The target is a GNAT family acetyltransferase from the Terrabacteria group.

Target sequence: MMFKQEPGRFYINDESGKMIAEITYKYIGEYIAATHTFVDPVLRGQGIAQKLVDEVVRLSRSEGKKIDPVCPYVKNLFEKDMQYSDVYLKR

Starting minibinder sequence: SREEYERMSPEERKEFREKLFEELEEMYEEIRERAEERLERLGKFTEEEKEKVFNMIDDAYMYYMSNIEEDDNVDFDAPAEFREVYSEIMEIQ

Structure prediction before any mutation:
């Protein structure tokens, strides 16, 4: 499943044009804050939340910036999975 | 209730939503921890099966968080609805 991108967000719409998943982010100096995520119940159980984070992670790696995991889901993910250690902005 | 919420100032509404965010966040952390403990205790699930359980929790959490973020469309039942996801997971055999 391929996400569309606009400045500050990745998202998916269904066939009727309804948004069914989204992650938003902001640049804060030298790092990125993941600010908001949404996954419609129709997508529940497909791991869309992690896939959305992975798009921001890809962006972070390409720009050499770290991610501040403001969202508890993202923080939990970064703490449990070492694949994100290169982008995790620990405080 | 919605009637009480609509009487609040914008600042009071923001504070109310912040408390709902905190409540959902605490429930999420508890639900994830208890799901991990139950799956370990039962000891009969593949890693793929466990992943599906956590995907259900995570995706539901994101949905209910989004339902309390907007000032004029707050789902006051989001914490109770999210807790029902936990009940479904704890019925897994």
């Amino acid at each position: 499943m391929m996400f569309k991108q606009e400045p500050g967000r990745f998202y998916i719409n269904d066939e009727s044009g309804k948004m069914i998943a989204e992650i938003t982010y902001k640049y804060i100096g030298e790092y990125i804050a993941a600010t908001h995520t949404f996954v419609d119940p129709v997508l529940r159980g497909q791991g869309i939340a992690q896939k959305l984070v992975d798009e921001v992670v890809r962006l972070s790696r390409s720009e050499g910036k770290k991610i501040d995991p403001v969202c508890p889901y993202v923080k939990n993910l970064f703490e449990k999975d070492m694949q994100y250690s290169d982008v995790y902005l620990k405080r | 209730s919605r009637e009480e919420y609509e009487r609040m100032s914008p600042e009071e509404r923001k504070e109310f939503r912040e408390k709902l965010f905190e409540e959902l966040e605490e429930m999420y952390e508890e639900i994830r921890e208890r799901a991990e403990e139950r799956l370990e205790r039962l000891g009969k699930f593949t890693e793929e099966e466990k992943e599906k359980v956590f995907n259900m929790i995570d995706d539901a959490y994101m949905y209910y968080m989004s339902n309390i973020e907007e000032d004029d469309n707050v789902d006051f039942d989001a914490p109770a609805e999210f807790r029902e996801v936990y009940s479904e997971i704890m019925e897994i055999q």

All structures and changes in binding described here are computational predictions, not experimental observations.

## Design 1: Tyr63

The starting binder is our first working design, and the model cannot place it reliably on the target, so its contacts are unknown. What happens if we change tyrosine 63 to leucine, in the binder's third helix?

Result: The design comes out behind in the prediction. Its placement is also uncertain, so no contact explains the loss. Tyr63 stays.

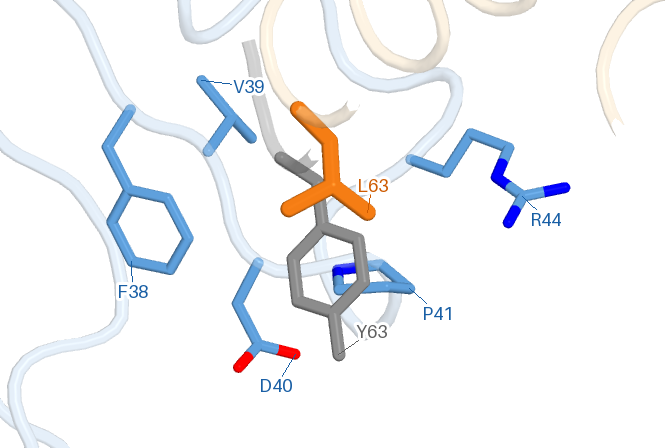
Tyrosine 63 to leucine near target Phe38, Pro41 and Arg44, with the old side chain gray, the new one orange and target residues blue. Here and below, any dashes link polar atoms that lie close in one sampled model; the discussion ignores those that don't recur across predictions.

## Design 2: Glu81

Binder Glu81, in helix 4, likewise has no assignable contacts. Does reversing its charge, glutamate 81 to lysine, make a difference?

Result: Predicted binding is about the same, and the binder still has no settled position. The change is not adopted.

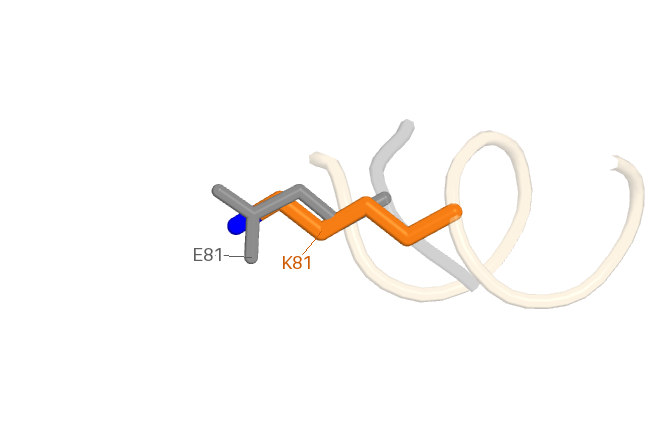
Glutamate 81 to lysine, with no target residue close enough to draw.

## Design 3: Tyr28

In binder helix 2, Tyr28 has no known partner either. How does tyrosine 28 to arginine, an aromatic ring exchanged for a positive charge, fare?

Result: By the model, this design is less likely to bind. There is no dependable complex to show why, and we keep the tyrosine.

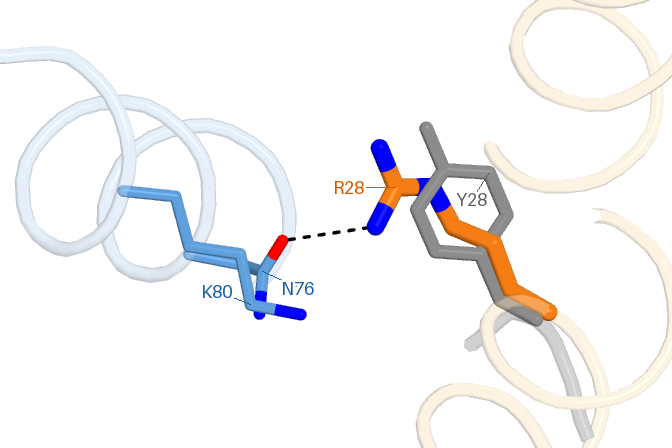
Tyrosine 28 to arginine near target Asn76 and Lys80, with the old binder laid onto the new pose.

## Design 4: Val74

Val74 sits in a binder loop, its contacts also unknown. What do you expect from valine 74 to isoleucine, which adds a single carbon?

Result: The change is predicted to be advantageous and enters the working design. The binder can now be placed on the target, yet Ile74 makes no consistent contact with it. The benefit may be indirect, perhaps through better packing within the binder.

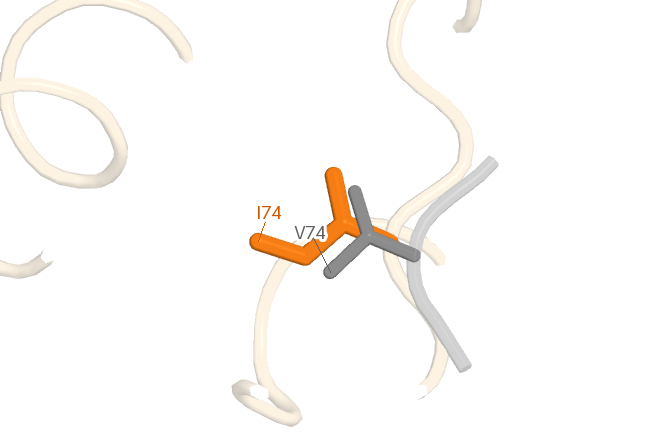
Valine 74 to isoleucine, with no target residue within drawing range.

## Design 5: Val85

Val85, in binder helix 4, just grazes target Arg44. What does a longer side chain, valine 85 to methionine, do here?

Result: The design is predicted to bind more weakly, and its placement becomes uncertain again. So faint a contact hardly explains this, though methionine may crowd its neighbours. Val85 stays.

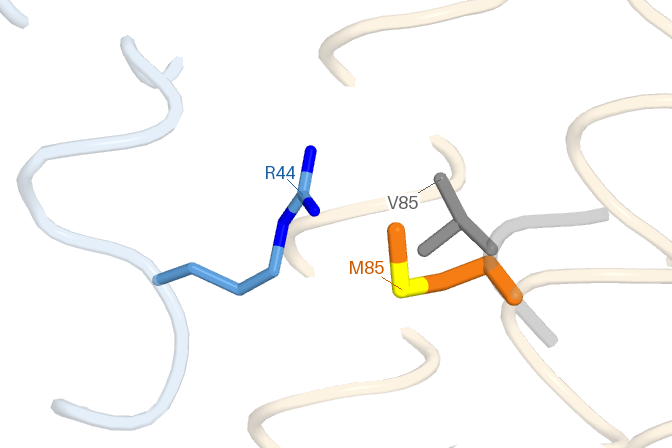
Valine 85 to methionine beside target Arg44.

## Design 6: Tyr28

In the working design, binder Tyr28 rests against target Tyr73. What if we put a negative charge here, changing tyrosine 28 to glutamate?

Result: It comes out far ahead in the prediction and becomes the working design. Glu28 forms a salt bridge with target Lys80, and the contacts along helix 2 shift. Binder Phe21 now meets target Pro72, binder Glu25 moves from Pro72 to target Asn76, and binder Glu29 lies against Lys80. That lysine loses its salt bridge with binder Glu36, but also a close approach by the positive binder Arg32. Charge matching with Lys80 is the likely reason, which would also fit arginine's poor showing at position 28.

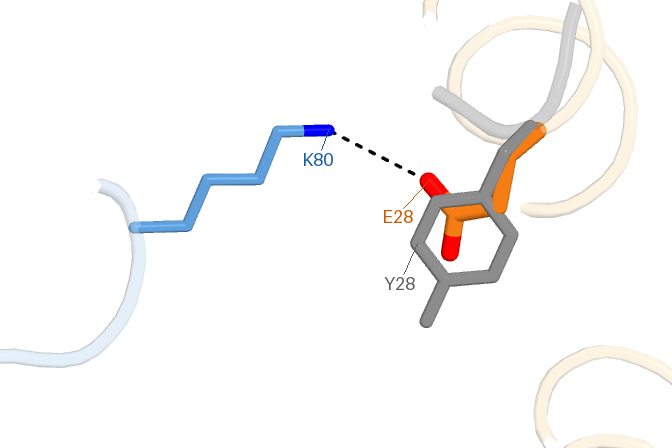
Tyrosine 28 to glutamate near target Lys80, with the old binder laid onto the new pose.

## Design 7: Asp58

Asp58, in binder helix 3, lies against target Tyr73 and hydrogen bonds to it. What follows from aspartate 58 to asparagine, which keeps the shape and removes the charge?

Result: The change is predicted to be very damaging, and the model no longer settles on a complex. Since asparagine can also form hydrogen bonds, the negative charge may be what matters. We keep Asp58.

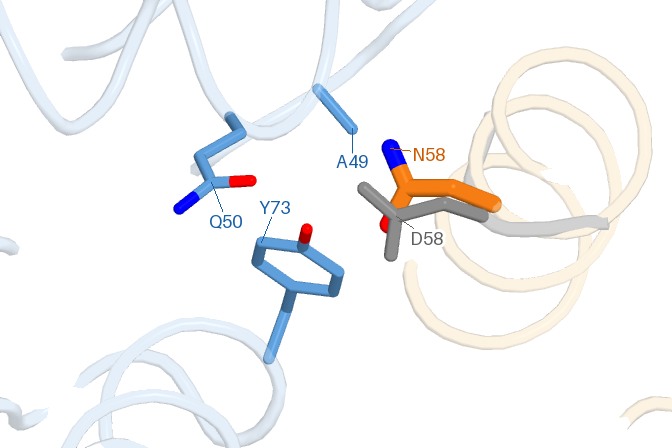
Aspartate 58 to asparagine near target Ala49, Gln50 and Tyr73, with the variant laid onto the earlier pose.

## Design 8: Tyr63

Binder Tyr63 now presses against target Phe38 and Pro41. How does tyrosine 63 to threonine, a hydroxyl on a much smaller side chain, compare?

Result: This design is far less likely to bind, by the model, and has no reliable placement. Aromatic rings pack well against phenylalanine and proline, and as leucine also fell behind here, the ring is probably needed. Tyr63 remains.

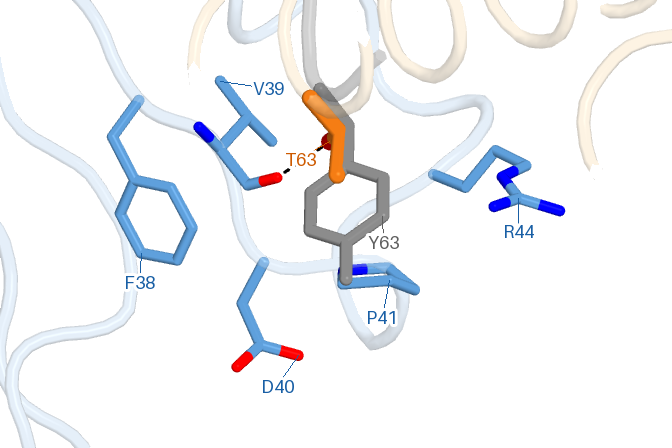
Tyrosine 63 to threonine beside target Phe38, Pro41 and Arg44.

## Design 9: Lys52

Lys52, in binder helix 3, makes only glancing contact with target Gly45. What is your guess for lysine 52 to leucine?

Result: The design is predicted to bind much more weakly, with no trustworthy position on the target, so Lys52 stays. Its light contact does not account for a loss this large.

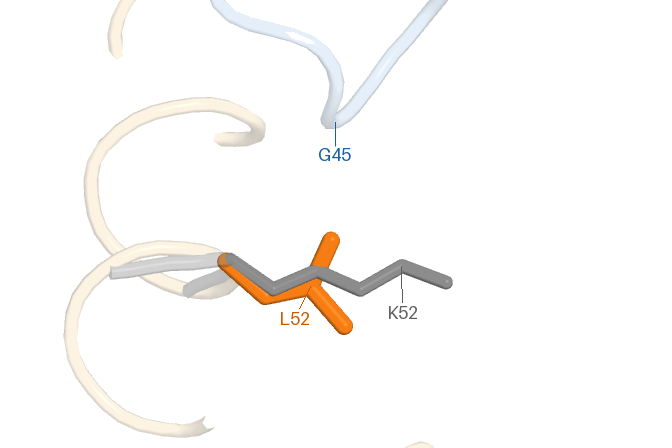
Lysine 52 to leucine beside target Gly45.

## Design 10: Asp59

Asp59, in binder helix 3, sits against target Arg44 and Gly47 and hydrogen bonds to the target backbone from Gly45 through Ala49. What happens on changing aspartate 59 to arginine?

Result: It falls far behind in the prediction, and no clear complex emerges. Where this target loop runs into a helix, backbone NH groups probably cradle the small, negative carboxylate. Long, positive arginine would suit neither the space nor its polarity. We retain Asp59.

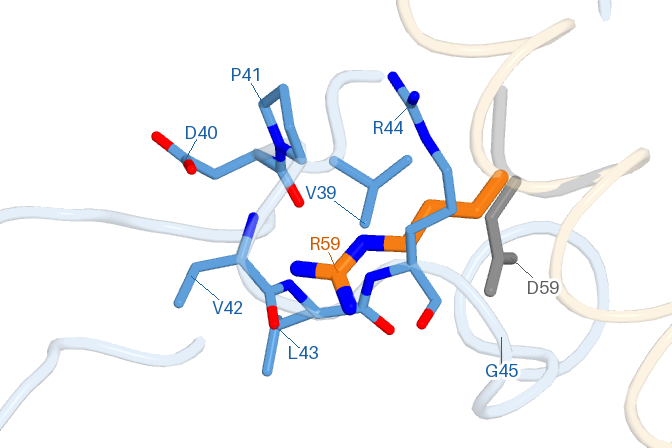
Aspartate 59 to arginine near target Val39 through Gly45, with the variant laid onto the earlier pose.

## Design 11: Val85

Binder Val85 still only brushes target Arg44. With Glu28 now in place, how does valine 85 to methionine fare?

Result: The model makes this design far less likely to bind and cannot dock it with confidence. The same direction in both backgrounds suggests limited room at this position, although the target contacts do not show it. Val85 is kept.

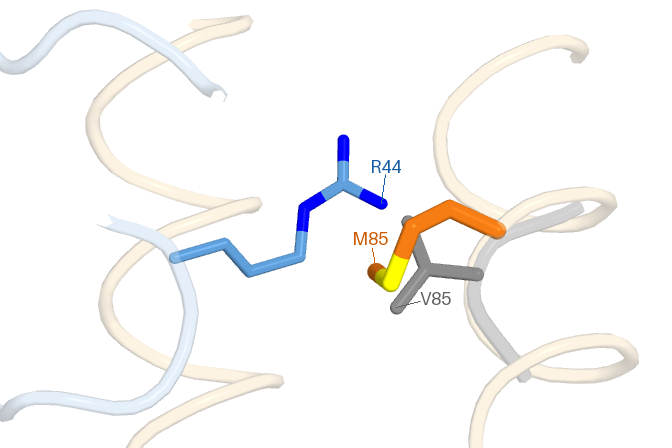
Valine 85 to methionine, shown with target Arg44.

## Design 12: Phe21

Phe21, in binder helix 2, leans on target Pro72. What comes of phenylalanine 21 to leucine, still hydrophobic but smaller?

Result: The design is predicted to bind more weakly, so Phe21 stays. Leu21 scarcely reaches Pro72, and a salt bridge between binder Glu29 and target Lys80 is lost, though binder Met65 gains contact with target Tyr73. The broad ring probably covers the proline better than leucine can.

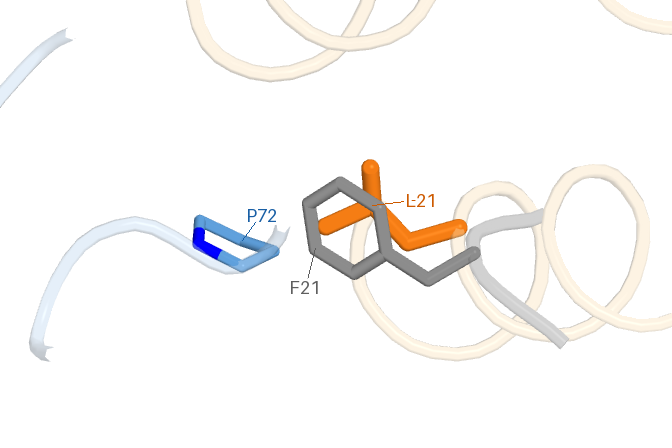
Phenylalanine 21 to leucine beside target Pro72.

## Design 13: Met56

Met56, in binder helix 3, lies along target Arg44 and Gly45. How does the model respond to methionine 56 to glutamine, similar in length but polar?

Result: The change is predicted to be severely damaging and leaves the binder's position unresolved. Methionine probably offers a nonpolar surface to the loop and the carbon chain of Arg44, where an amide would be costly to bury. We keep Met56.

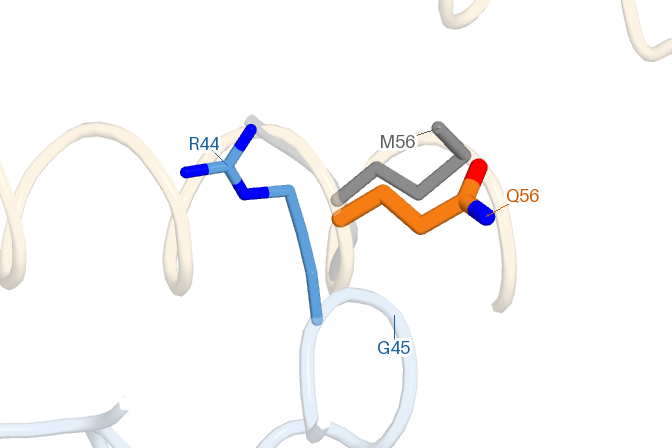
Methionine 56 to glutamine near target Arg44 and Gly45, with the variant laid onto the earlier pose.

## Design 14: Met62

Met62, in binder helix 3, nestles among target Thr37, Phe38, Val39, Ala49, Leu52 and Tyr73. What about methionine 62 to arginine, another long, flexible side chain?

Result: The prediction puts this design far behind, without a dependable complex. The pocket is largely hydrophobic, so arginine would probably have to shed water with no acidic partner to compensate. Met62 remains.

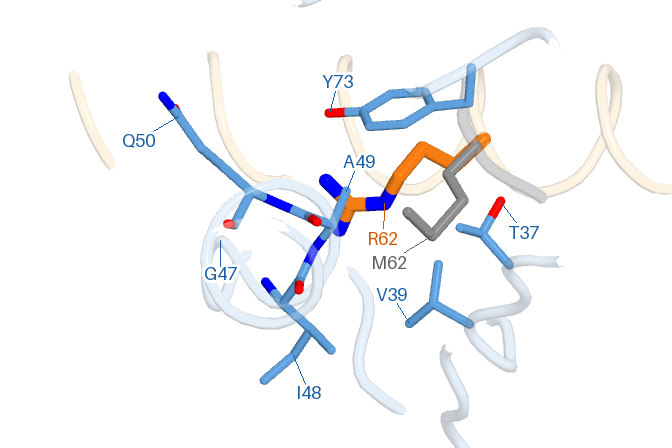
Methionine 62 to arginine near target Thr37, Val39, Ala49 and Tyr73, with the variant laid onto the earlier pose.

## Design 15: Tyr61

Tyr61, in binder helix 3, contacts target Tyr73 and Asn76, hydrogen bonding to the latter. Where does tyrosine 61 to leucine take us?

Result: The design is predicted to bind more tightly, and Leu61 joins the working design. It keeps contact with Tyr73 and gives up Asn76. Binder Met65 also comes against Tyr73, while binder Asp58 loses its hydrogen bond and close packing there. The smaller leucine may let nonpolar side chains fit better around the target's ring, outweighing the lost hydrogen bonds.

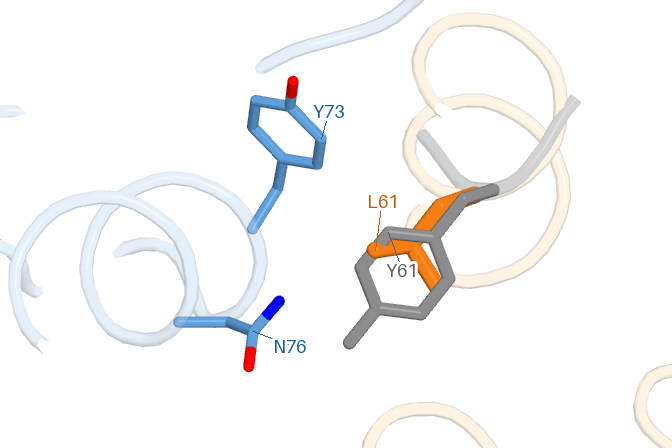
Tyrosine 61 to leucine beside target Tyr73 and Asn76.

## Design 16: Glu81

Binder Glu81 has no lasting contact with the target. What does glutamate 81 to lysine do in the present working design?

Result: It comes out ahead in the prediction and is carried forward. Lys81 has no regular target partner either, so contacts do not explain the gain. An effect on the binder's own charge balance is possible. The same change was neutral in the starting binder, so its value seems to depend on the background.

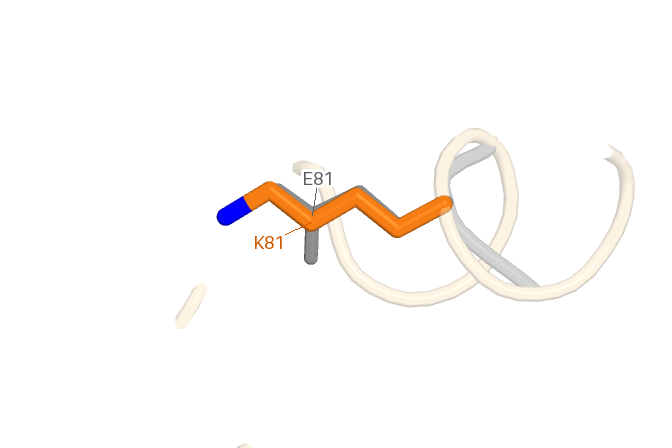
Glutamate 81 to lysine, with no target residue near enough to appear.

## Design 17: Asp58

Binder Asp58 now only skims target Ala49, Gln50 and Tyr73. What would you predict for aspartate 58 to asparagine in this setting?

Result: By the model, the design is far less likely to bind, and its placement is unreliable. Asp58 stays. With the hydrogen bond to Tyr73 already gone, this again points toward a role for the charge, though the direct contacts cannot confirm it.

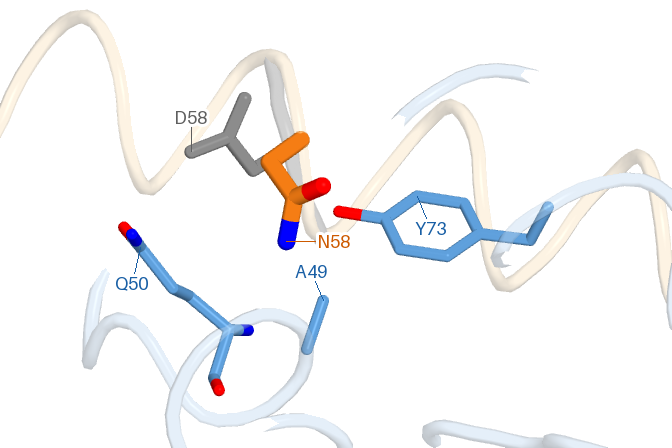
Aspartate 58 to asparagine beside target Ala49, Gln50 and Tyr73, with the variant laid onto the earlier pose.

## Design 18: Tyr64

Tyr64, in binder helix 3, is in marginal contact with target Arg44. What is the effect of tyrosine 64 to leucine?

Result: The change is predicted to be tolerated, with no clear gain or loss, and is not adopted. Leu64 has no persistent target contact, while binder Glu28 picks up a hydrogen bond to target Asn76. The ring at position 64 appears to contribute little.

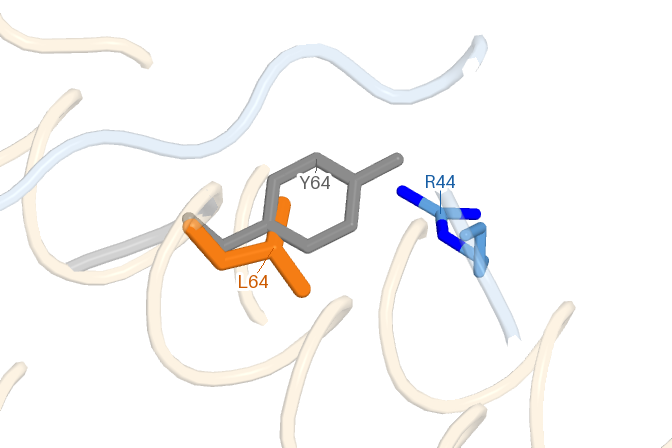
Tyrosine 64 to leucine beside target Arg44.

## What the target wants

The best design overall is design 16, which comes out far ahead of the start in the prediction. It carries valine 74 to isoleucine, tyrosine 28 to glutamate, tyrosine 61 to leucine and glutamate 81 to lysine.

Final sequence: SREEYERMSPEERKEFREKLFEELEEMEEEIRERAEERLERLGKFTEEEKEKVFNMIDDALMYYMSNIEEDDNIDFDAPAKFREVYSEIMEIQ

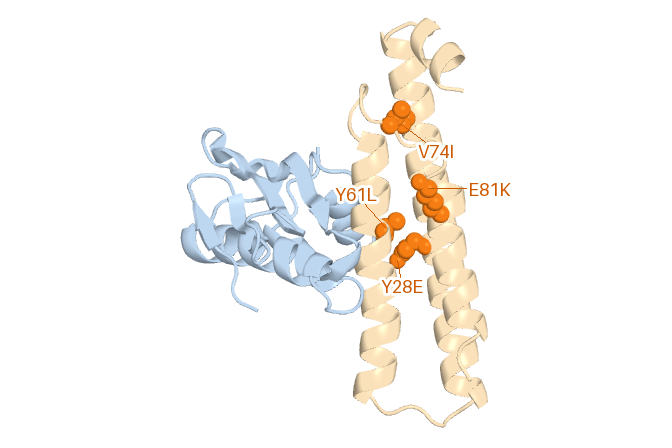
The whole final complex, with the target pale blue, the binder pale orange and the side chains that differ from the start as orange spheres.

The predictions favor an interface built around binder helix 3. They call for a small acid, Asp59, against the target backbone from Gly45 to Ala49, and a flexible hydrophobic residue, Met62, in the pocket that includes target Val39, Leu52 and Tyr73. Around these, they favor aromatic Tyr63 over target Phe38 and Pro41, nonpolar Met56 along target Arg44 and Gly45, and leucine over tyrosine at position 61, beside target Tyr73.

On binder helix 2, the model prefers the ring of Phe21 on target Pro72 and an acid at position 28 facing target Lys80. Binder Arg32 is again close to that lysine in the final complex, a possible repulsion that remains untested. Binder Ile74 and Lys81 are favored without any steady hold on the target.

The predictions argue against arginine at binder positions 28, 59 and 62, glutamine at 56, and giving up the rings at 21 and 63. They also favor keeping binder Lys52, Asp58 and Val85, since even residues in light contact with the target can be costly to replace.